The target was a LytR/AlgR family response regulator transcription factor from Aquimarina. Its site lay mostly on strands, with hydrophobic and aromatic side chains among polar and charged ones. The binder was a nanobody, numbered here sequentially rather than by an antibody scheme.

Target sequence: MTQNHIFLKESSSTSKILVHIGNEHIAVDINDIIKCEADGNYSLFTASNKSTYLVSKSLKYYEGLLSKKGFFRANRSTLININQIHSIYKKEAITLSNKERIVVSIRNKPKLIELIKSLS

Starting nanobody: EVQLVESGGGLVQPGRSLTLSCAASGFTDYEDFSGWYRQAPGKQRELVAAITRGGAVYADSVKGRFTISRDNAKNSIYLQMNSLRPEDTALYYCARVDNSGRGSTKKVWGQGTQVTVSS

Modelled complex:
Amino acid sequence: MTQNHIFLKESSSTSKILVHIGNEHIAVDINDIIKCEADGNYSLFTASNKSTYLVSKSLKYYEGLLSKKGFFRANRSTLININQIHSIYKKEAITLSNKERIVVSIRNKPKLIELIKSLS
Amino acid sequence: EVQLVESGGGLVQPGRSLTLSCAASGFTDYEDFSGWYRQAPGKQRELVAAITRGGAVYADSVKGRFTISRDNAKNSIYLQMNSLRPEDTALYYCARVDNSGRGSTKKVWGQGTQVTVSS
């Protein structure tokens, strides 16, 4: 028998990740991240408040961490947050909430098609 | 139109110091990503130091010797390079993100300033 005090619990259950920047770990809400881009052995996160974070792990590491949290690898250098998609053009390009257009690589087009089906 | 111009490079002896400057124009948000990269002949361009909202980041090879700073009033970023070594010899580039809402957040690059450290 379950006794619930709140029927709809949108607790701000943490959707944060800790990113290592310099000598600190900074808590970043993944819902605010628009995209992550490769920068050598680093990753550059772009957030919806126009802030950026340069973090000490590769894009491959973050693809592994974030793929189950609603992120999509668009091409070799870019990982995007599906919840930040504004529009998708002709199964080949994604416009993000910051109006940036990301071209999806030929290799990832089948995955884009599956994404479109899952959101339809 | 956004532009970055580096200056302050030169020929110096090992153990000496240099300060690089990067003048920015045309940007509307100077509090975002700013960074210094370098490229030695035959090598890939590598990060040296960056400032983001989360703080400063340094390559391991320069920690404790180099300091990045930013002066938003002058639209400039700086790299203080102390205890220079021959392996610091490279073409140094400044980079910034143009997050003006034009639909692209690509890095904008300067043309570079040469630093040569020789004994």

Each effect reflects how a structure prediction rated the interface, so structures and outcomes alike were computed, not measured. Every mutant was made from, and compared with, the best design so far, called the template.

T105H, in CDR3, ranked about level with the starting design. Thr105 had hydrogen-bonded to target Lys35 and Glu100; histidine instead bonded to target Asn98 and lay against it and Glu100. Binder Asn99 also lost a hydrogen bond, so gains and losses may have cancelled. The mutation was not kept.

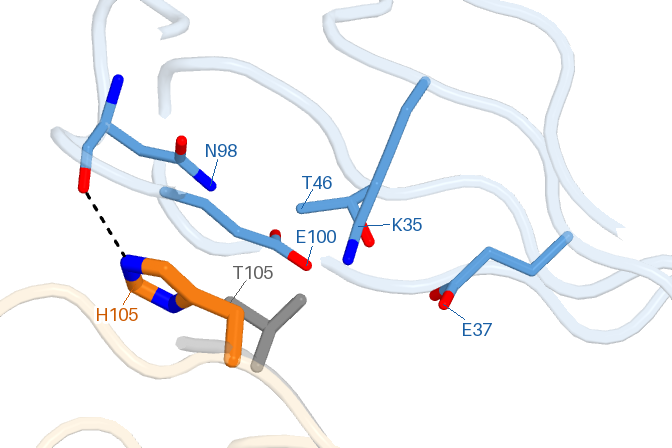
T105H, with the old side chain gray, the new one orange, and target residues including Lys35, Asn98 and Glu100 blue. Here and below, any dashes link polar atoms that lie close in one sampled model; the text counts only contacts that most of the models share.

The CDR3 pair N99D/G103L ranked lower. Asn99 had hydrogen-bonded to the backbone of target Lys50, while Gly103 skimmed the stretch around target Glu100. The mutant could not be placed reliably, leaving it unclear whether the new charge or the added bulk was responsible.

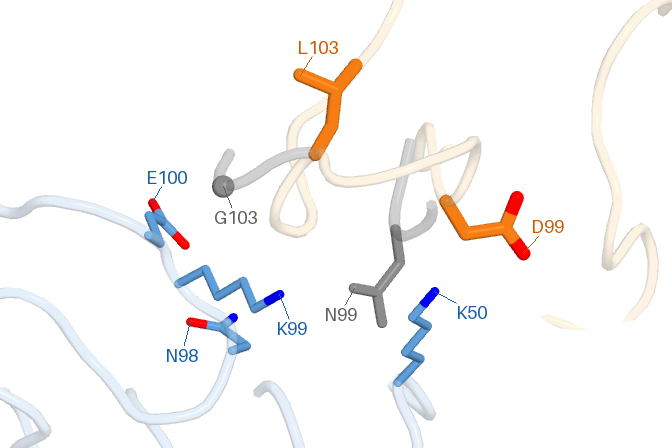
N99D/G103L beside target Lys50, Asn98, Lys99 and Glu100.

With T52Y/V57Y, in CDR2, the design ranked far lower. Binder Thr52 had rested on target Tyr53 and Leu54, and Val57 on target Tyr42 and Leu54. No dependable binding mode emerged, perhaps because this patch could not accommodate one or both rings.

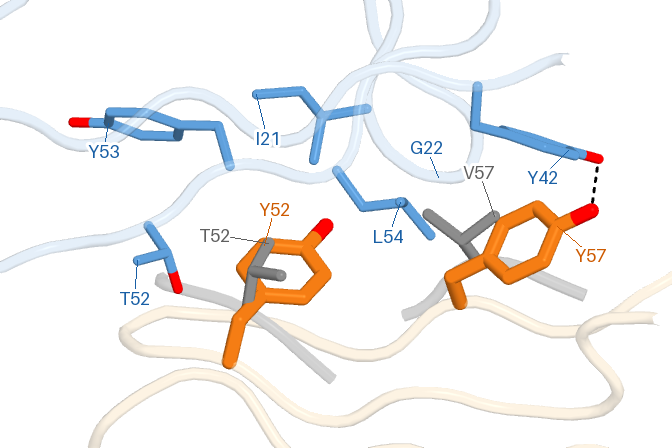
T52Y/V57Y near target Tyr42, Tyr53 and Leu54.

N99Q/T105H ranked higher and became the template. Gln99 only grazed target Lys50 and Thr52, giving up asparagine's hydrogen bond, while His105 bonded through its backbone to target Lys35 and leaned on Glu100. Since T105H alone had been neutral, glutamine or the combination probably mattered, though the contacts did not show why.

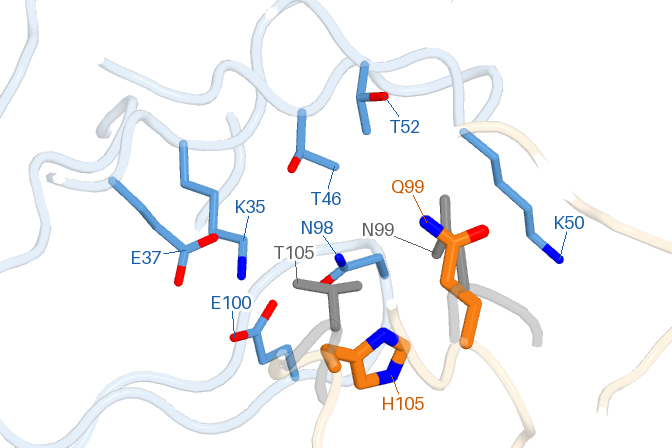
N99Q/T105H with target Lys35, Lys50, Thr52 and Glu100.

Y30D/H105K fell far lower in rank and had no trustworthy pose. Tyr30, in CDR1, had made no stable contact, whereas His105 adjoined target Lys35 and Glu100. A lysine there might have been repelled by Lys35, but an effect of Asp30 could not be excluded.

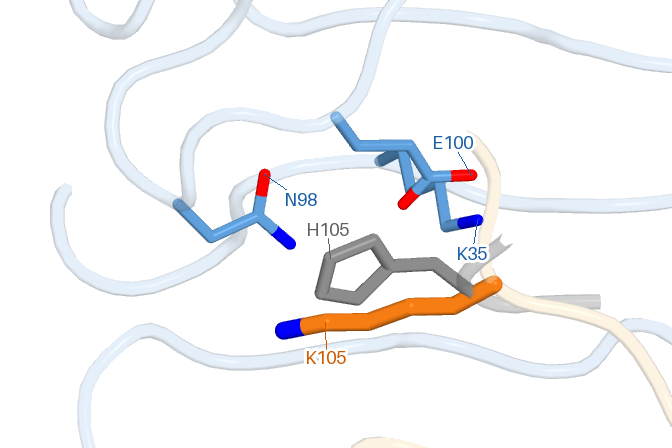
H105K beside target Lys35, Asn98 and Glu100.

T52Y on its own ranked far lower. The threonine's packing against target Tyr53 and Leu54 gave way to an uncertain placement, suggesting too little room for a ring. This mutation could have been enough to account for the earlier CDR2 pair's result.

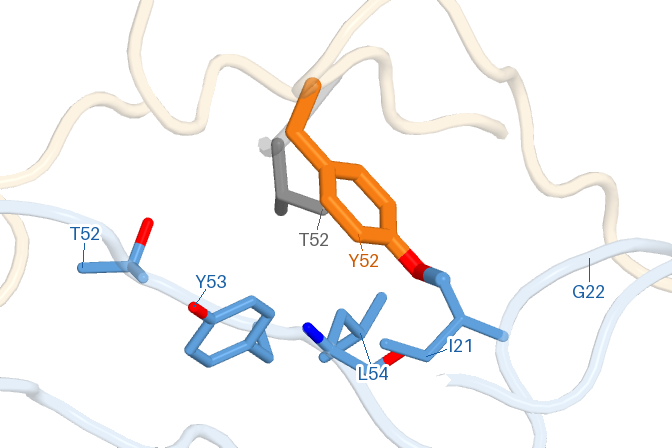
T52Y among target Ile21, Tyr53 and Leu54.

The CDR3 mutant K107N also ranked far lower. Lys107 had formed a salt bridge with target Asp39, which the shorter, neutral asparagine could not reproduce. The predicted complex became unreliable, hinting that this charge pair anchored the loop.

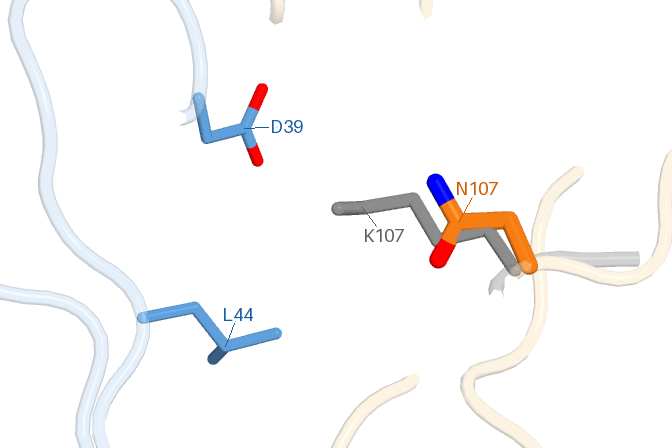
K107N laid onto the template's pose, near target Asp39 and Leu44.

G54S/V57Y ranked lower, despite new CDR2 contacts. Ser54 met target Tyr53, where glycine had offered little, and Tyr57 kept valine's packing partners while adding a hydrogen bond to target Tyr42. However, binder Arg53 lost its packing and its backbone bond to target Thr52, which may have outweighed those gains.

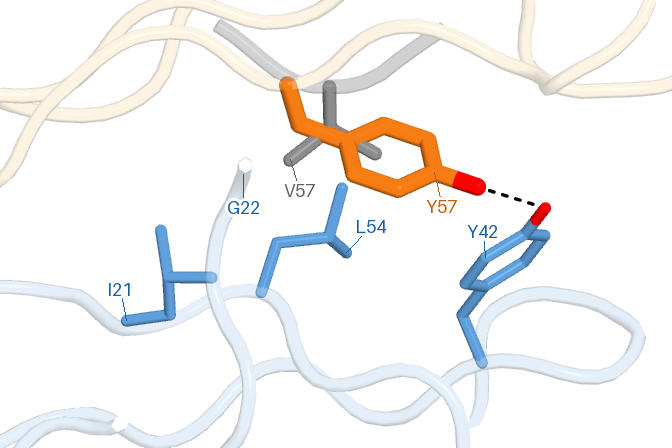
V57Y with target Tyr42 and Leu54.

Q99R ranked below the template. In place of a lightly touching glutamine, arginine brought a positive charge close to target Lys35, and binder Asp32 lost contacts as Phe33 and Thr52 of the binder gained some. Repulsion was one plausible cost.

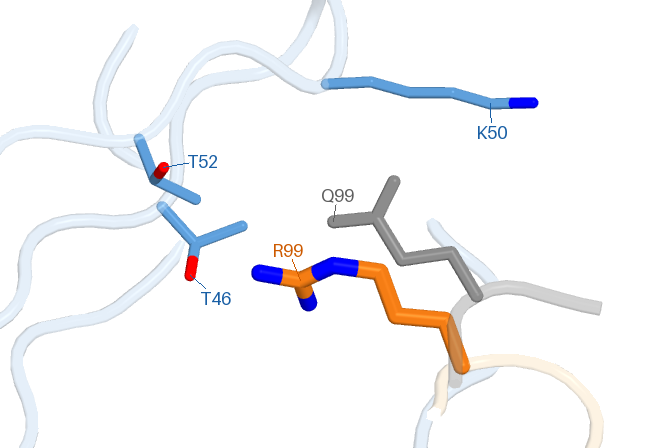
Q99R near target Thr46, Lys50 and Thr52.

T52V lowered the ranking and left the pose in doubt. Valine is about the size of threonine and might have packed similarly on target Tyr53 and Leu54, but it has no hydroxyl. The position therefore seemed to need polarity as well as compactness.

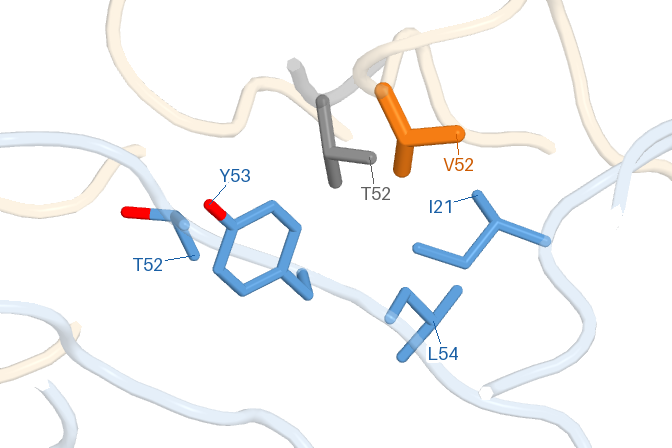
T52V beside target Thr52, Tyr53 and Leu54.

S104W, in CDR3, ranked lower too. Ser104 had only brushed target Glu100, and the mutant found no convincing placement. The large indole may have crowded the interface edge or altered the loop.

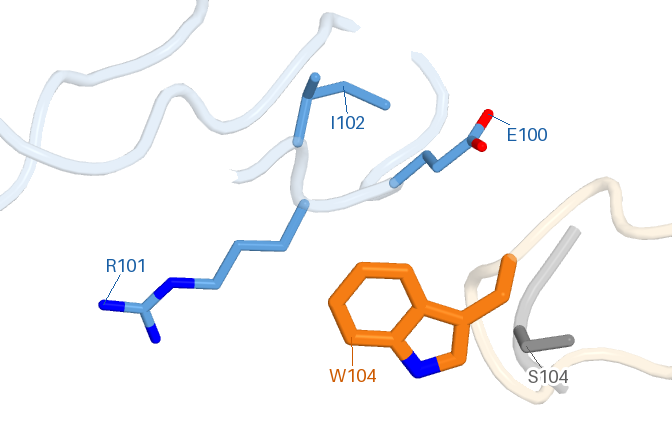
S104W with target Glu100, Arg101 and Ile102.

R53E/G54W left the ranking essentially unchanged and was not carried forward. Trp54 packed against target Ile21, Ile26 and Tyr53, far more than glycine could, but Glu53 traded arginine's packing and hydrogen bonds for a bond to target Ser51. The hydrophobic gain may have offset that loss.

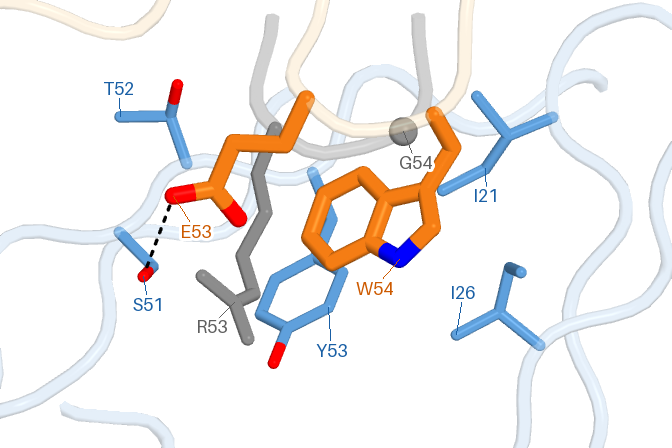
R53E/G54W among target Ile21, Ile26, Ser51 and Tyr53.

The CDR1 pair Y30N/D32N ranked far higher and became the template. Position 30 had no lasting contact before or after, and Asn32 gave up aspartate's packing on target Ser51 and Thr52 and its hydrogen bonds to the latter. Binder Thr52, meanwhile, gained a hydrogen bond to the backbone of target Leu54. CDR2 may have settled better, but the contacts hardly explained so large a rise, and neither mutation was tested alone.

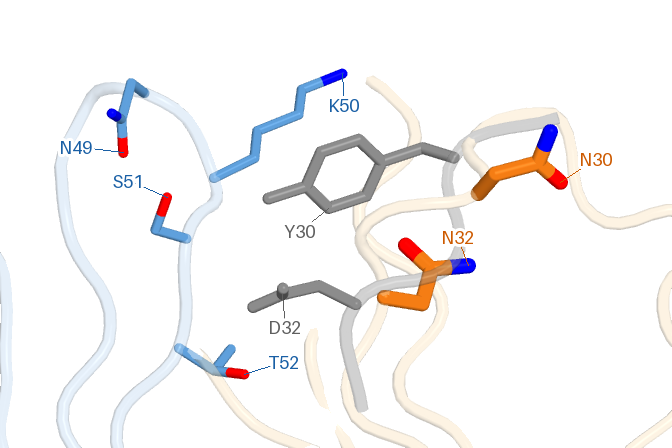
Y30N/D32N near target Lys50, Ser51 and Thr52.

K107H sent the design far lower, with no reliable pose. Histidine is shorter than lysine and mostly uncharged at neutral pH, so, like asparagine, it probably could not sustain the salt bridge to target Asp39.

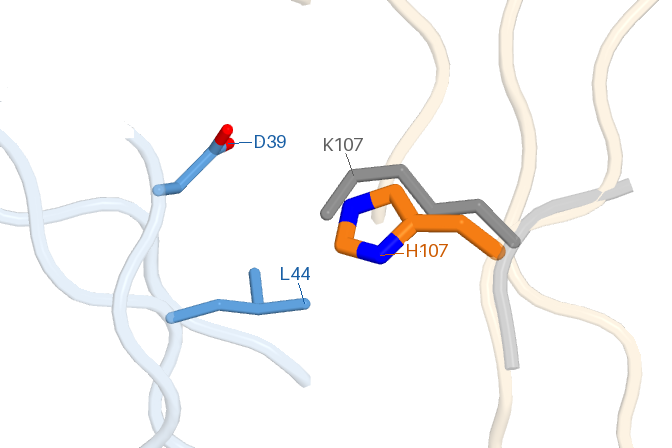
K107H beside target Asp39 and Leu44.

R53Y ranked higher and was adopted as the template. The new CDR2 tyrosine preserved the backbone bond to target Thr52 and the packing on target Ser51 and Tyr53. It dropped arginine's hydrogen bond to Ser51 but reached target Ile26, suggesting that a ring suited this partly hydrophobic surface.

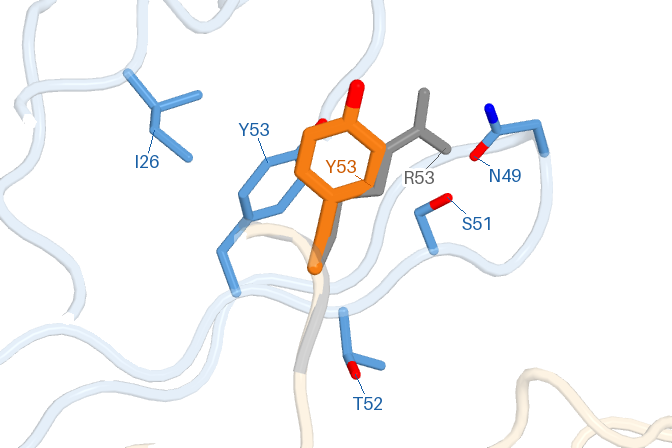
R53Y with target Ile26, Ser51, Thr52 and Tyr53.

F33Y/A59G came out lower. In CDR1, Tyr33 kept phenylalanine's contacts with target Leu44 and Leu54 but not Thr52, while position 59 in CDR2 still only skirted target Tyr42. Binder Tyr53 also lost target Ile26. Either a hydroxyl among leucines or a looser CDR2 backbone could have been the cause.

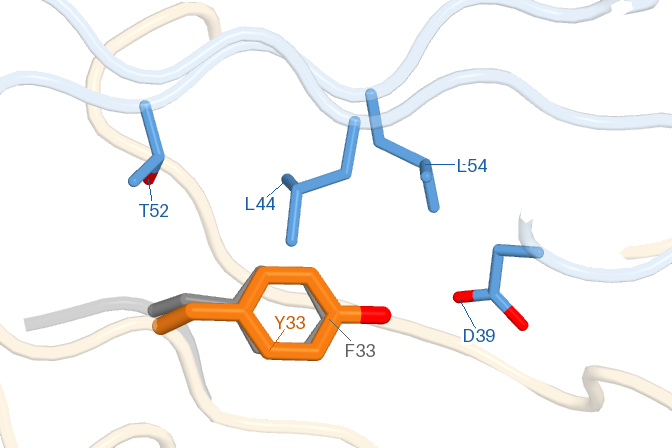
F33Y near target Leu44, Thr52 and Leu54.

Q99R/S104K ranked lower. In this template Gln99 hydrogen-bonded to target Lys50; arginine bonded to target Thr46 and Thr52 instead, and Lys104 lacked even serine's slight contact with target Glu100. CDR2 lost some packing as well. Together with the single mutant, this suggested that arginine fitted poorly at 99.

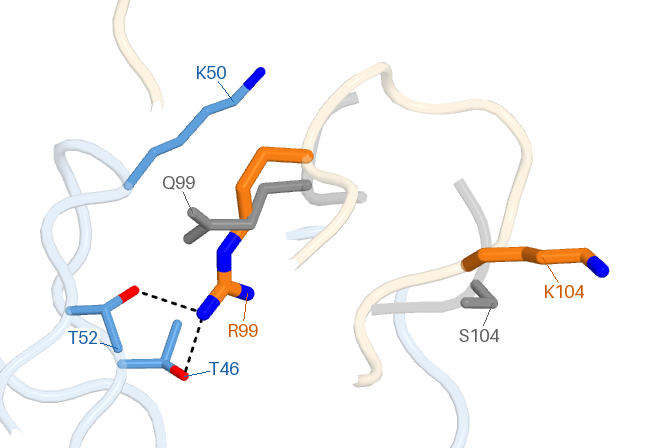
Q99R/S104K with target Thr46, Lys50 and Thr52.

H105Y/K107R ranked lower, although Arg107 retained the salt bridge to target Asp39. Tyr105 kept the backbone bond to target Lys35 but lost histidine's hydrogen bond to Asn98 and its packing on Glu100, and binder Lys106 lost its salt bridge to that glutamate. These losses may explain the result, but the two mutations could not be separated.

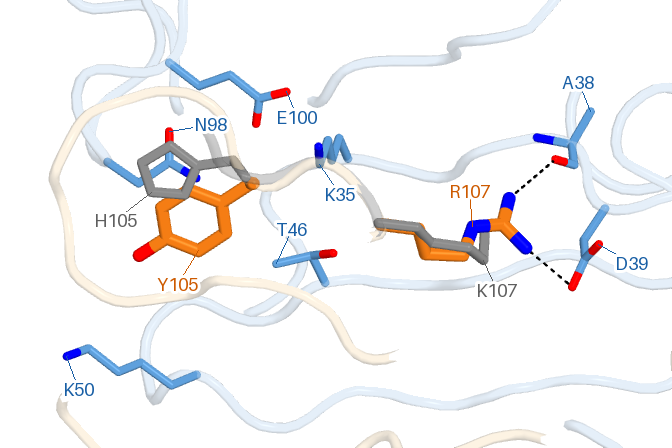
H105Y/K107R among target Lys35, Asp39, Asn98 and Glu100.

The best design overall carried Y30N/D32N/R53Y/N99Q/T105H. It ranked far higher than the start, and its interface was predicted with confidence.

Final nanobody: EVQLVESGGGLVQPGRSLTLSCAASGFTDNENFSGWYRQAPGKQRELVAAITYGGAVYADSVKGRFTISRDNAKNSIYLQMNSLRPEDTALYYCARVDQSGRGSHKKVWGQGTQVTVSS

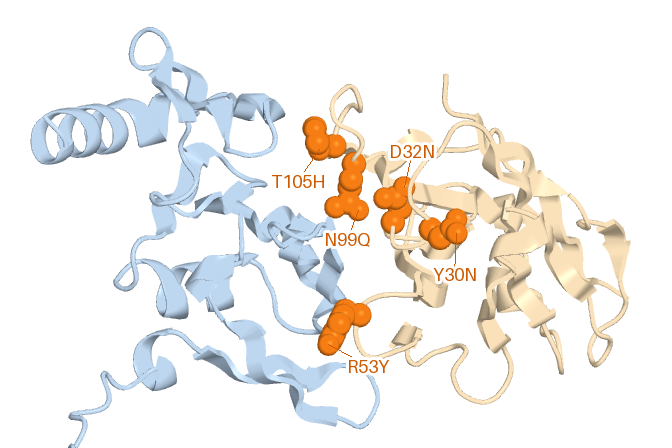
The final complex, with the target pale blue, the binder pale orange and the side chains that differ from the start as orange spheres.

The predictions favored a binder that covered target Tyr42, Leu44 and Leu54 with the hydrophobic Phe33, Leu47 and Val57, and engaged target Asp39 through Lys107 and a hydrogen bond from framework Tyr37. In CDR2 they preferred a small hydroxyl-bearing threonine at 52, and a tyrosine at 53 that reached target Ile26 while keeping its backbone bond to target Thr52. Two polar pairs were also favored: Asn30 with Asn32, neither in steady contact, and Gln99 with His105, which hydrogen-bonded to target Lys50, Lys35 and Asn98. Binder Lys106 added salt bridges to target Glu37 and Glu100. The predictions argued against a short neutral residue at binder position 107, added bulk or a missing hydroxyl at 52, arginine at 99 and tryptophan at 104.